Binding a Bacteroidota HSP90-like ATPase domain

How does a small protein hold a surface where oily side chains lie among charged ones? It has to cover the first kind without stripping water from the second and leaving them unpaired. The target here is a histidine kinase/HSP90-like ATPase domain-containing protein from Bacteroidota, possibly a single domain of it, and the binder is a helical miniprotein of 76 residues.

Target sequence: MTQVETNNILEFHGALTYPVIEDLLLAFTKKTKELELEFIIQKRLYSIMVECLENTLKYHFEINHPLHHHQTELSLSANEDILVLSIGNYVRNAEISKLVTKIDAMNALTLEEQNKLYRESIAKARISDKGGAGLGIIEIARNSRKQLKYFIHKEGIEFSFFIFEISLAKYPSKN

Starting binder: MSLPLFILRRLFSIGDEDERVEQLFFLLYDDDDDEEEFEEALERMKAEARATGFATPEEVERLAERVRELYRERKR

Folding the sequences together gives this model.
């Protein structure tokens, strides 16, 4: 009989602000250092965290709806083999299909295809000046190297609580 | 990867220069990148950092050079 134990490493509930992000990154660094992860695993996890925070912050500024506060639910947990970052926030129902389509598209690509897309997107961002906003999902997928998950809890006609769940192997793969 | 503003602010708030070098190397290093791709990321970081004003151009260049040295040591 196999038991799975999950350690809660970091939790945050509330509005995501720059001072909060500073505190989260400090706590994240301290907590993940205590796990004694291999350098590349720690780097990948940090990159995923940064992309999630930036995406959520940008989304909060774009939405700015007075009835749904800028509420972020963030957690980092681990078991024997897997690290899991979960981040949730309210999204407009009208935007859900776009988010799902992007995630499903990344899940349909191999790592090699994701790497190619990433390099092409960086080249375009340098030329276009419109910035790299929206390229974070590629970065998340490349670093996760696992299927990306999402969960949607409908909360009325206009908004849902959208949870993005990213898994990462705790140890480097052996081929 | 473009480094977000809050990451650049954090990076240049590190008082110890050795820690700052290690943190930047950590941010930029990728097993899948060759040396040219690492250099492109480093040049992108320099441009982004200069645009913020969190550090002087000389400080940014010195940081980049130290990170480049660390990359070469790791690659042997």
């Amino acid at each position: 009989m196999t038991q799975v134990e999950t350690n809660n490493i970091l939790e945050f509930h509330g509005a995501l602000t720059y001072p909060v992000i500073e505190d989260l990154l400090l706590a994240f660094t301290k907590k993940t250092k205590e796990l004694e992860l291999e350098f590349i695993i720690q780097k990948r996890l940090y990159s995923i965290m940064v992309e999630c925070l930036e995406n959520t912050l940008k989304y909060h500024f774009e939405i700015n709806h007075p009835l749904h506060h800028h509420q972020t639910e963030l957690s980092l947990s681990a078991n024997e083999d897997i690290l899991v970052l979960s981040i949730g926030n309210y999204v407009r129902n009208a935007e859900i299909s776009k988010l799902v389509t992007k995630i499903d598209a990344m899940n349909a690509l191999t790592l090699e295809e994701q790497n190619k897309l990433y390099r092409e997107s960086i080249a375009k961002a340098r030329i276009s000046d419109k910035g790299g906003a929206g390229l974070g999902i590629i970065e998340i997928a490349r670093n996760s190297r696992k299927q990306l998950k999402y969960f949607i809890h409908k909360e009325g006609i206009e908004f849902s609580f959208f949870i993005f769940e990213i898994s990462l192997a705790k140890y480097p793969s052996k081929n | 990867m473009s480094l977000p503003l809050f990451i650049l602010r954090r990076l240049f708030s590190i008082g110890d220069e050795d820690e700052r070098v290690e943190q930047l190397f950590f941010l930029l290093y990728d097993d899948d990148d060759d040396e040219e791709e690492f250099e492109e990321a480093l040049e992108r970081m320099k441009a982004e950092a200069r645009a913020t004003g969190f550090a002087t151009p000389e400080e940014v260049e010195r940081l980049a050079e130290r990170v480049r040295e660390l990359y070469r040591e790791r690659k042997r």

Every structure and outcome below is a computed prediction, untested by experiment. Each mutant is made from, and compared with, the reference, meaning the best design so far. Substitutions always refer to the binder.

Problem. Would R9->H tighten or loosen the grip on the target?

Solution. Tighten it, by prediction. Neither residue makes a lasting target contact from this spot in helix 1, so the contacts do not explain the gain. H9 enters the reference.

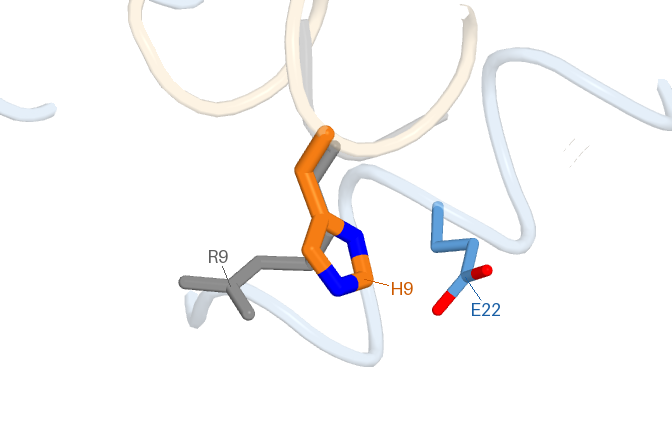
R9->H near target E22, with the old side chain gray, the new one orange and the target's residues blue. These views use one predicted model apiece and draw its polar contacts as dashes; the text goes by what most predictions agree on, which may be fewer bonds.

Problem. Would D32->E + R74->Y likely compromise the binder's hold?

Solution. Unlikely; the predicted hold tightens. Loop residue E32 keeps the salt bridge to target R145 and adds a hydrogen bond to target N115 and a backbone one to R119, perhaps through its longer reach. Binder D31 also pairs with R145, while Y74 in helix 4 grazes target F39, where arginine had no stable contact. Neither substitution can be credited alone, and both are kept.

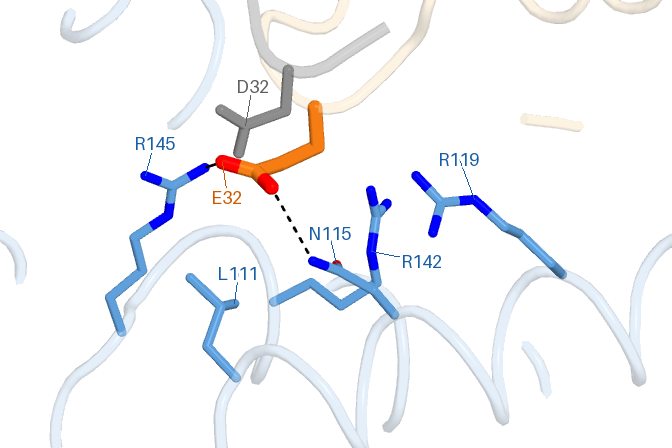
D32->E with target N115, R119, R142 and R145.

Problem. Any binding penalty from Q23->M + E37->S?

Solution. Yes, a predicted penalty. In helix 2, methionine only brushes target Y46, as glutamine does. In helix 3, serine gives up the packing and salt bridge of E37 with target R119, and backbone hydrogen bonds to target K43 and R119 vanish elsewhere. The blame cannot be divided, and the reference stands.

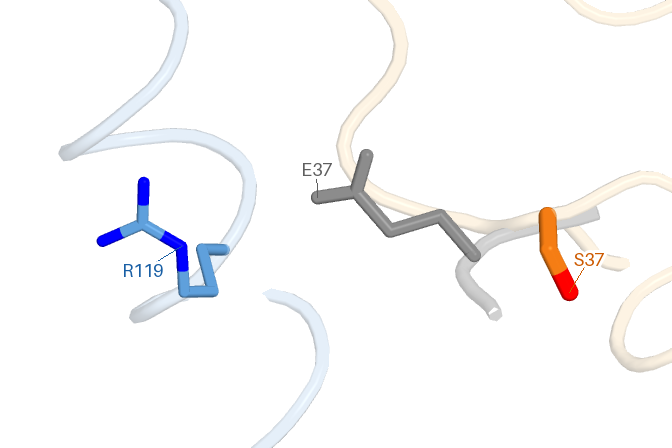
E37->S with target R119.

Problem. Is the D30->E mutant predicted to be the better binder?

Solution. No, it is predicted worse and is dropped. Loop residue D30 pairs with target R142, whereas glutamate pairs with target K43 and lies close to the target's acidic E139. The extra carbon plausibly carries the same charge to a less favorable place.

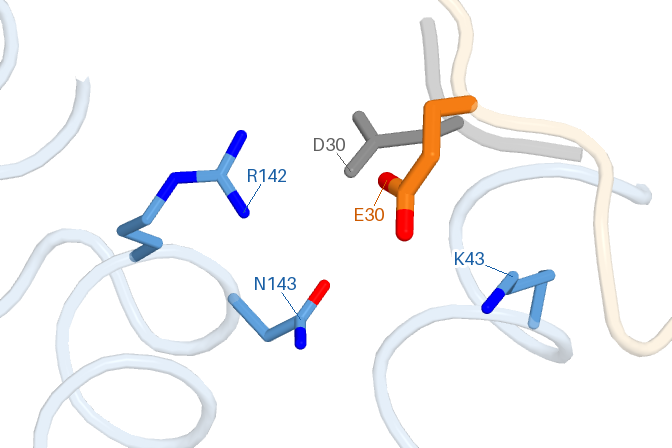
D30->E with target K43, R142 and N143.

Problem. Would F26->Y tighten or loosen the grip?

Solution. The modelled grip tightens. This helix 2 ring still nestles among target F39, Q42, K43 and Y46, and now forms backbone hydrogen bonds with target K43 and S47. Nearby, binder E22 pairs with target K33, binder Q23 hydrogen-bonds to target Y46 and binder L27 meets target V50, though other contacts of binder I7 and L27 lapse. Tyrosine seems to add polar bonding without sacrificing aromatic packing, and it is kept.

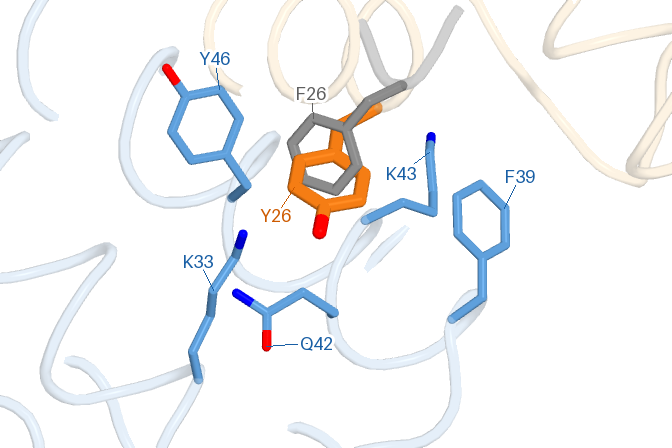
F26->Y with target K33, F39, Q42, K43 and Y46.

Problem. Would E22->M likely compromise the hold?

Solution. Unlikely; the hold is expected to tighten. Methionine in helix 2 surrenders the salt bridge to target K33 and merely skims target F39, but binder E19 takes over the pairing with K33. That handover may explain why the charge is expendable, though it hardly explains the gain. M22 carries forward.

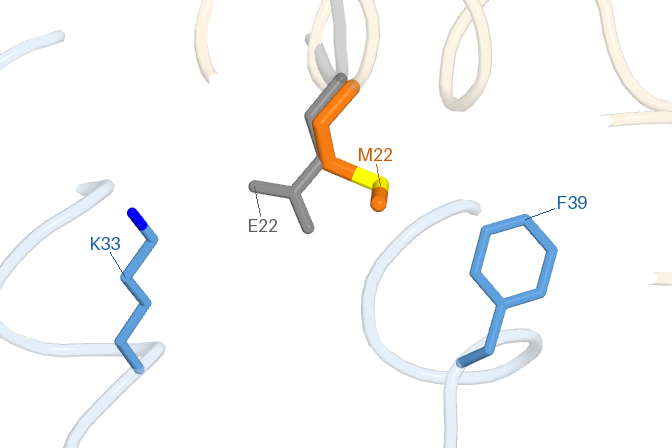
Binder E22->M with target K33 and F39.

Problem. Any binding penalty from F6->I?

Solution. Yes, a computed penalty. From helix 1, F6 lies against target Y18, I21, L25, L53 and E54. Isoleucine makes a backbone hydrogen bond with E54 but no longer packs against it or L25. A smaller, branched side chain apparently covers this patch less well than a broad ring, so F6 stays.

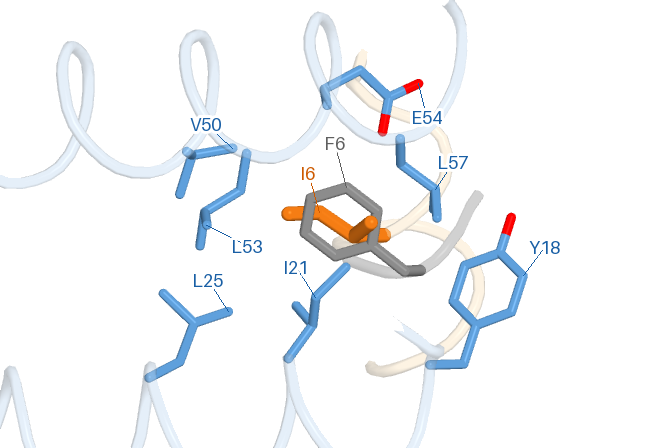
F6->I with target Y18, I21, L25, L53 and E54.

Problem. Is F6->H + H9->R predicted to give the better binder?

Solution. No, it is predicted far worse. H6 rests on target Y18 and hydrogen-bonds to E54, but abandons the target's I21, L25 and L53. R9 loses histidine's faint contact with target E22. A polar ring probably suits this oily patch poorly, but the mutant also undoes an earlier gain, so both substitutions may contribute. Neither is kept.

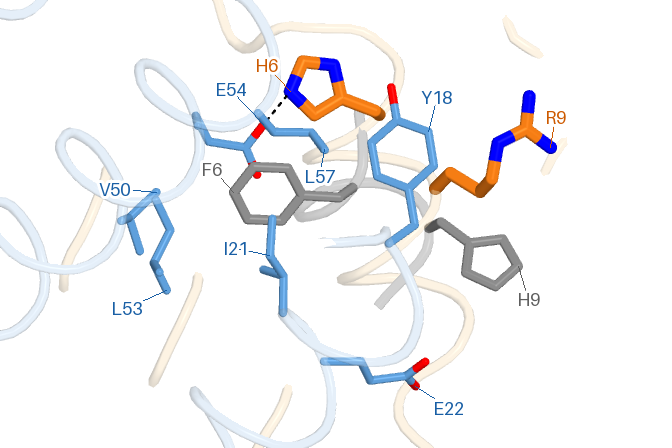
F6->H + H9->R with target Y18, I21, E22, L53 and E54.

Problem. Would Y26->I tighten or loosen the grip?

Solution. The predicted grip loosens greatly. Isoleucine still touches target F39, K43 and Y46, but loses Q42 and the backbone hydrogen bonds. Binder F6, E19 and Q23 lose contacts too, suggesting that the ring helps seat both helices 1 and 2. Y26 remains.

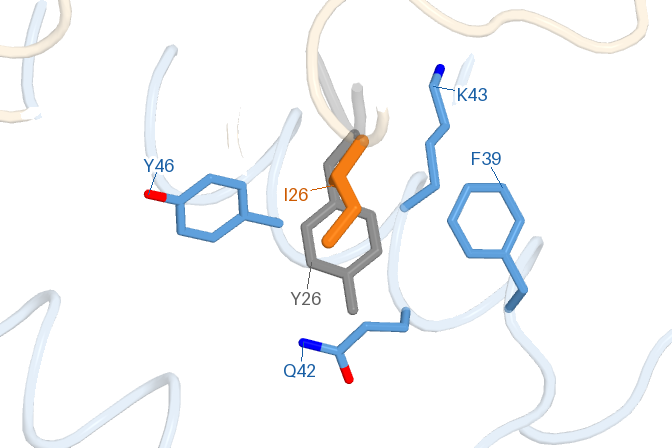
Y26->I with target F39, Q42, K43 and Y46.

Problem. Would E37->Q likely compromise the hold?

Solution. Unlikely; the predicted hold stays about the same. Neutral glutamine loses the salt bridge to target R119 and scarcely meets that residue, so the pairing appears to contribute little. The reference keeps E37.

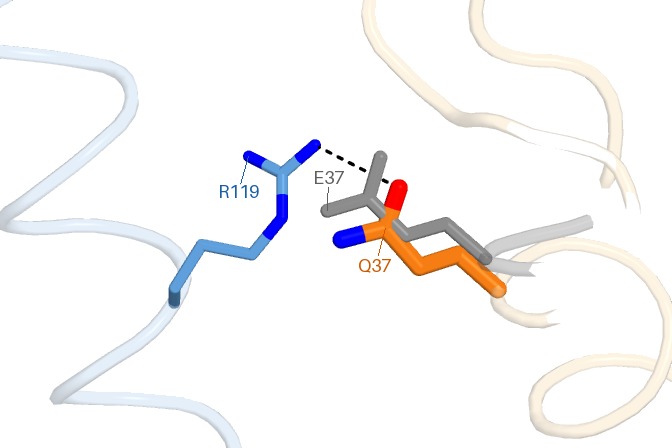
E37->Q with target R119.

Problem. Any binding penalty from Q23->Y + D31->N?

Solution. Yes, a large predicted penalty, and both are dropped. In the reference, Q23 hydrogen-bonds to target Y46, while D31 lies against target I40 and pairs with target R44 and R145. The mutant cannot be placed reliably on the target, so its contacts are unknown. Added bulk at 23 and lost charge at 31 are both possible causes.

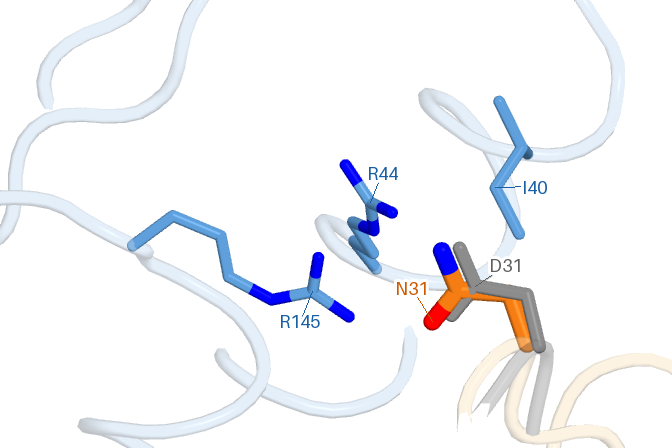
D31->N with target I40, R44 and R145, the mutant laid onto the reference's pose.

Problem. Is the Q23->R mutant predicted to be the better binder?

Solution. No, predicted worse. Arginine stays against target Y46 and gains a salt bridge to target E22, but loses the hydrogen bond to Y46. Binder F6 and R10 also come away from target L25, and F6 from L53. The new ion pair seems not to repay these losses, and Q23 stays.

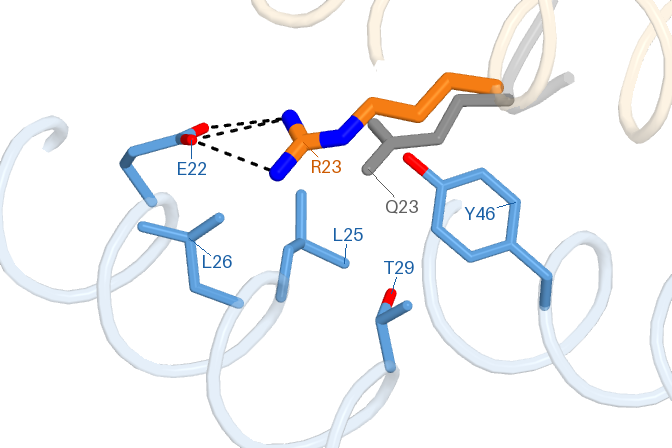
Q23->R with target E22, L25, L26, T29 and Y46.

Problem. Would Q23->R + E37->D tighten or loosen the grip?

Solution. It is expected to loosen sharply. R23 again lacks the hydrogen bond to target Y46, now without a salt bridge, and packing against target L25 is again lost. D37 no longer engages target R119. This is a larger setback than Q23->R alone, so aspartate appears to add a cost. Since glutamine is tolerated at 37, length may matter more there than charge. The reference is unchanged.

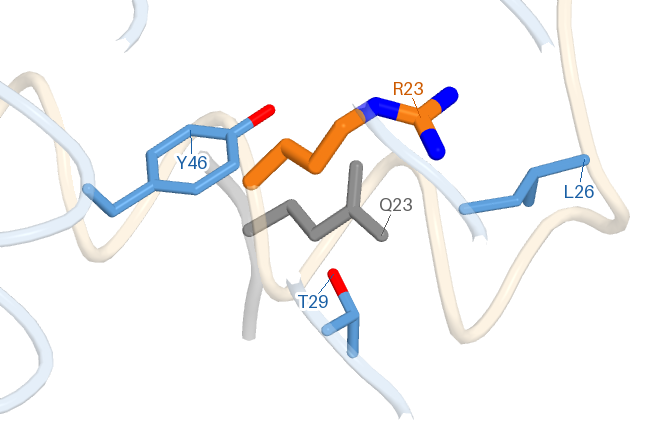
Q23->R in the double mutant, with target L26, T29 and Y46.

Problem. Would Q23->L + Y74->W likely compromise the hold?

Solution. Yes, severely, by prediction. Leucine touches target Y46 but its side chain cannot hydrogen-bond, while tryptophan rests on target F39 as Y74 now does. Binder M22 gains packing on F39, but binder F6, E19 and Y26 lose contacts. Either substitution could be responsible, and neither is kept.

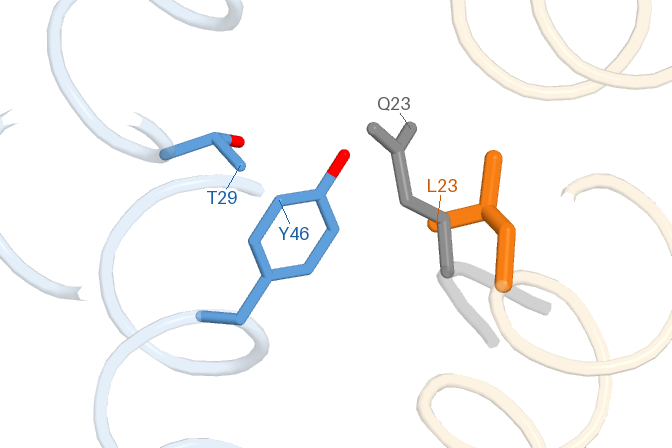
Q23->L with target T29 and Y46.

Problem. Any binding penalty from R10->Y + D31->E?

Solution. None; the prediction is a bonus. In helix 1, tyrosine trades a salt bridge to target E22 for packing across target E22, L25 and L26. Binder F6 gains target L57 and leaves L25, while binder P4 loses target V50 and Y26 its bond to target S47. E31 preserves aspartate's contacts with target I40, R44 and R145. Broader packing by Y10 is a plausible cause, but neither substitution is tested alone. Both are kept.

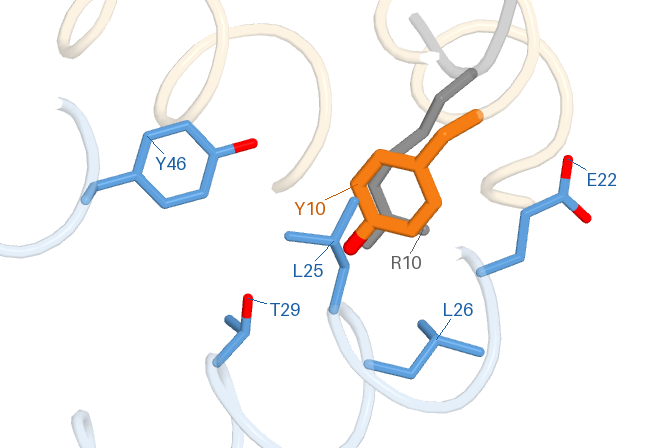
R10->Y with target E22, L25, L26, T29 and Y46.

This last mutant is the best overall, with a confidently modelled interface, and is predicted to bind far better than the start. It carries R9->H + R10->Y + E22->M + F26->Y + D31->E + D32->E + R74->Y.

Final binder: MSLPLFILHYLFSIGDEDERVMQLFYLLYDEEDDEEEFEEALERMKAEARATGFATPEEVERLAERVRELYREYKR

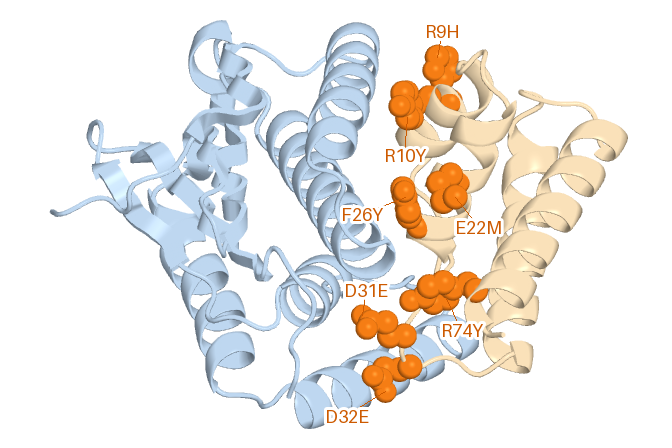
The final complex, with the target pale blue, the binder pale orange and side chains that differ from the start as orange spheres.

The predictions favor aromatic rings on the target's two oily patches. Binder F6, joined by Y10, covers the one around target Y18, I21, L25 and L53. Binder Y26, flanked by F25, L27 and Y29, covers the one around target F39 and Y46, with glutamine at binder position 23 hydrogen-bonding to Y46. Facing the target's arginines, they favor an acidic loop, with the shorter aspartate at 30 and, in the best design, glutamate at 31 and 32. Histidine at binder position 9 and methionine at 22 also help, for less evident reasons.

They argue against isoleucine at 6 or 26, glutamate at 30 and replacing Q23, although only arginine is tested alone there. Shortening residue 37 and neutralizing 31 are suspect on the evidence of double mutants. On this surface, they give little reason to pursue a salt bridge at the expense of packing.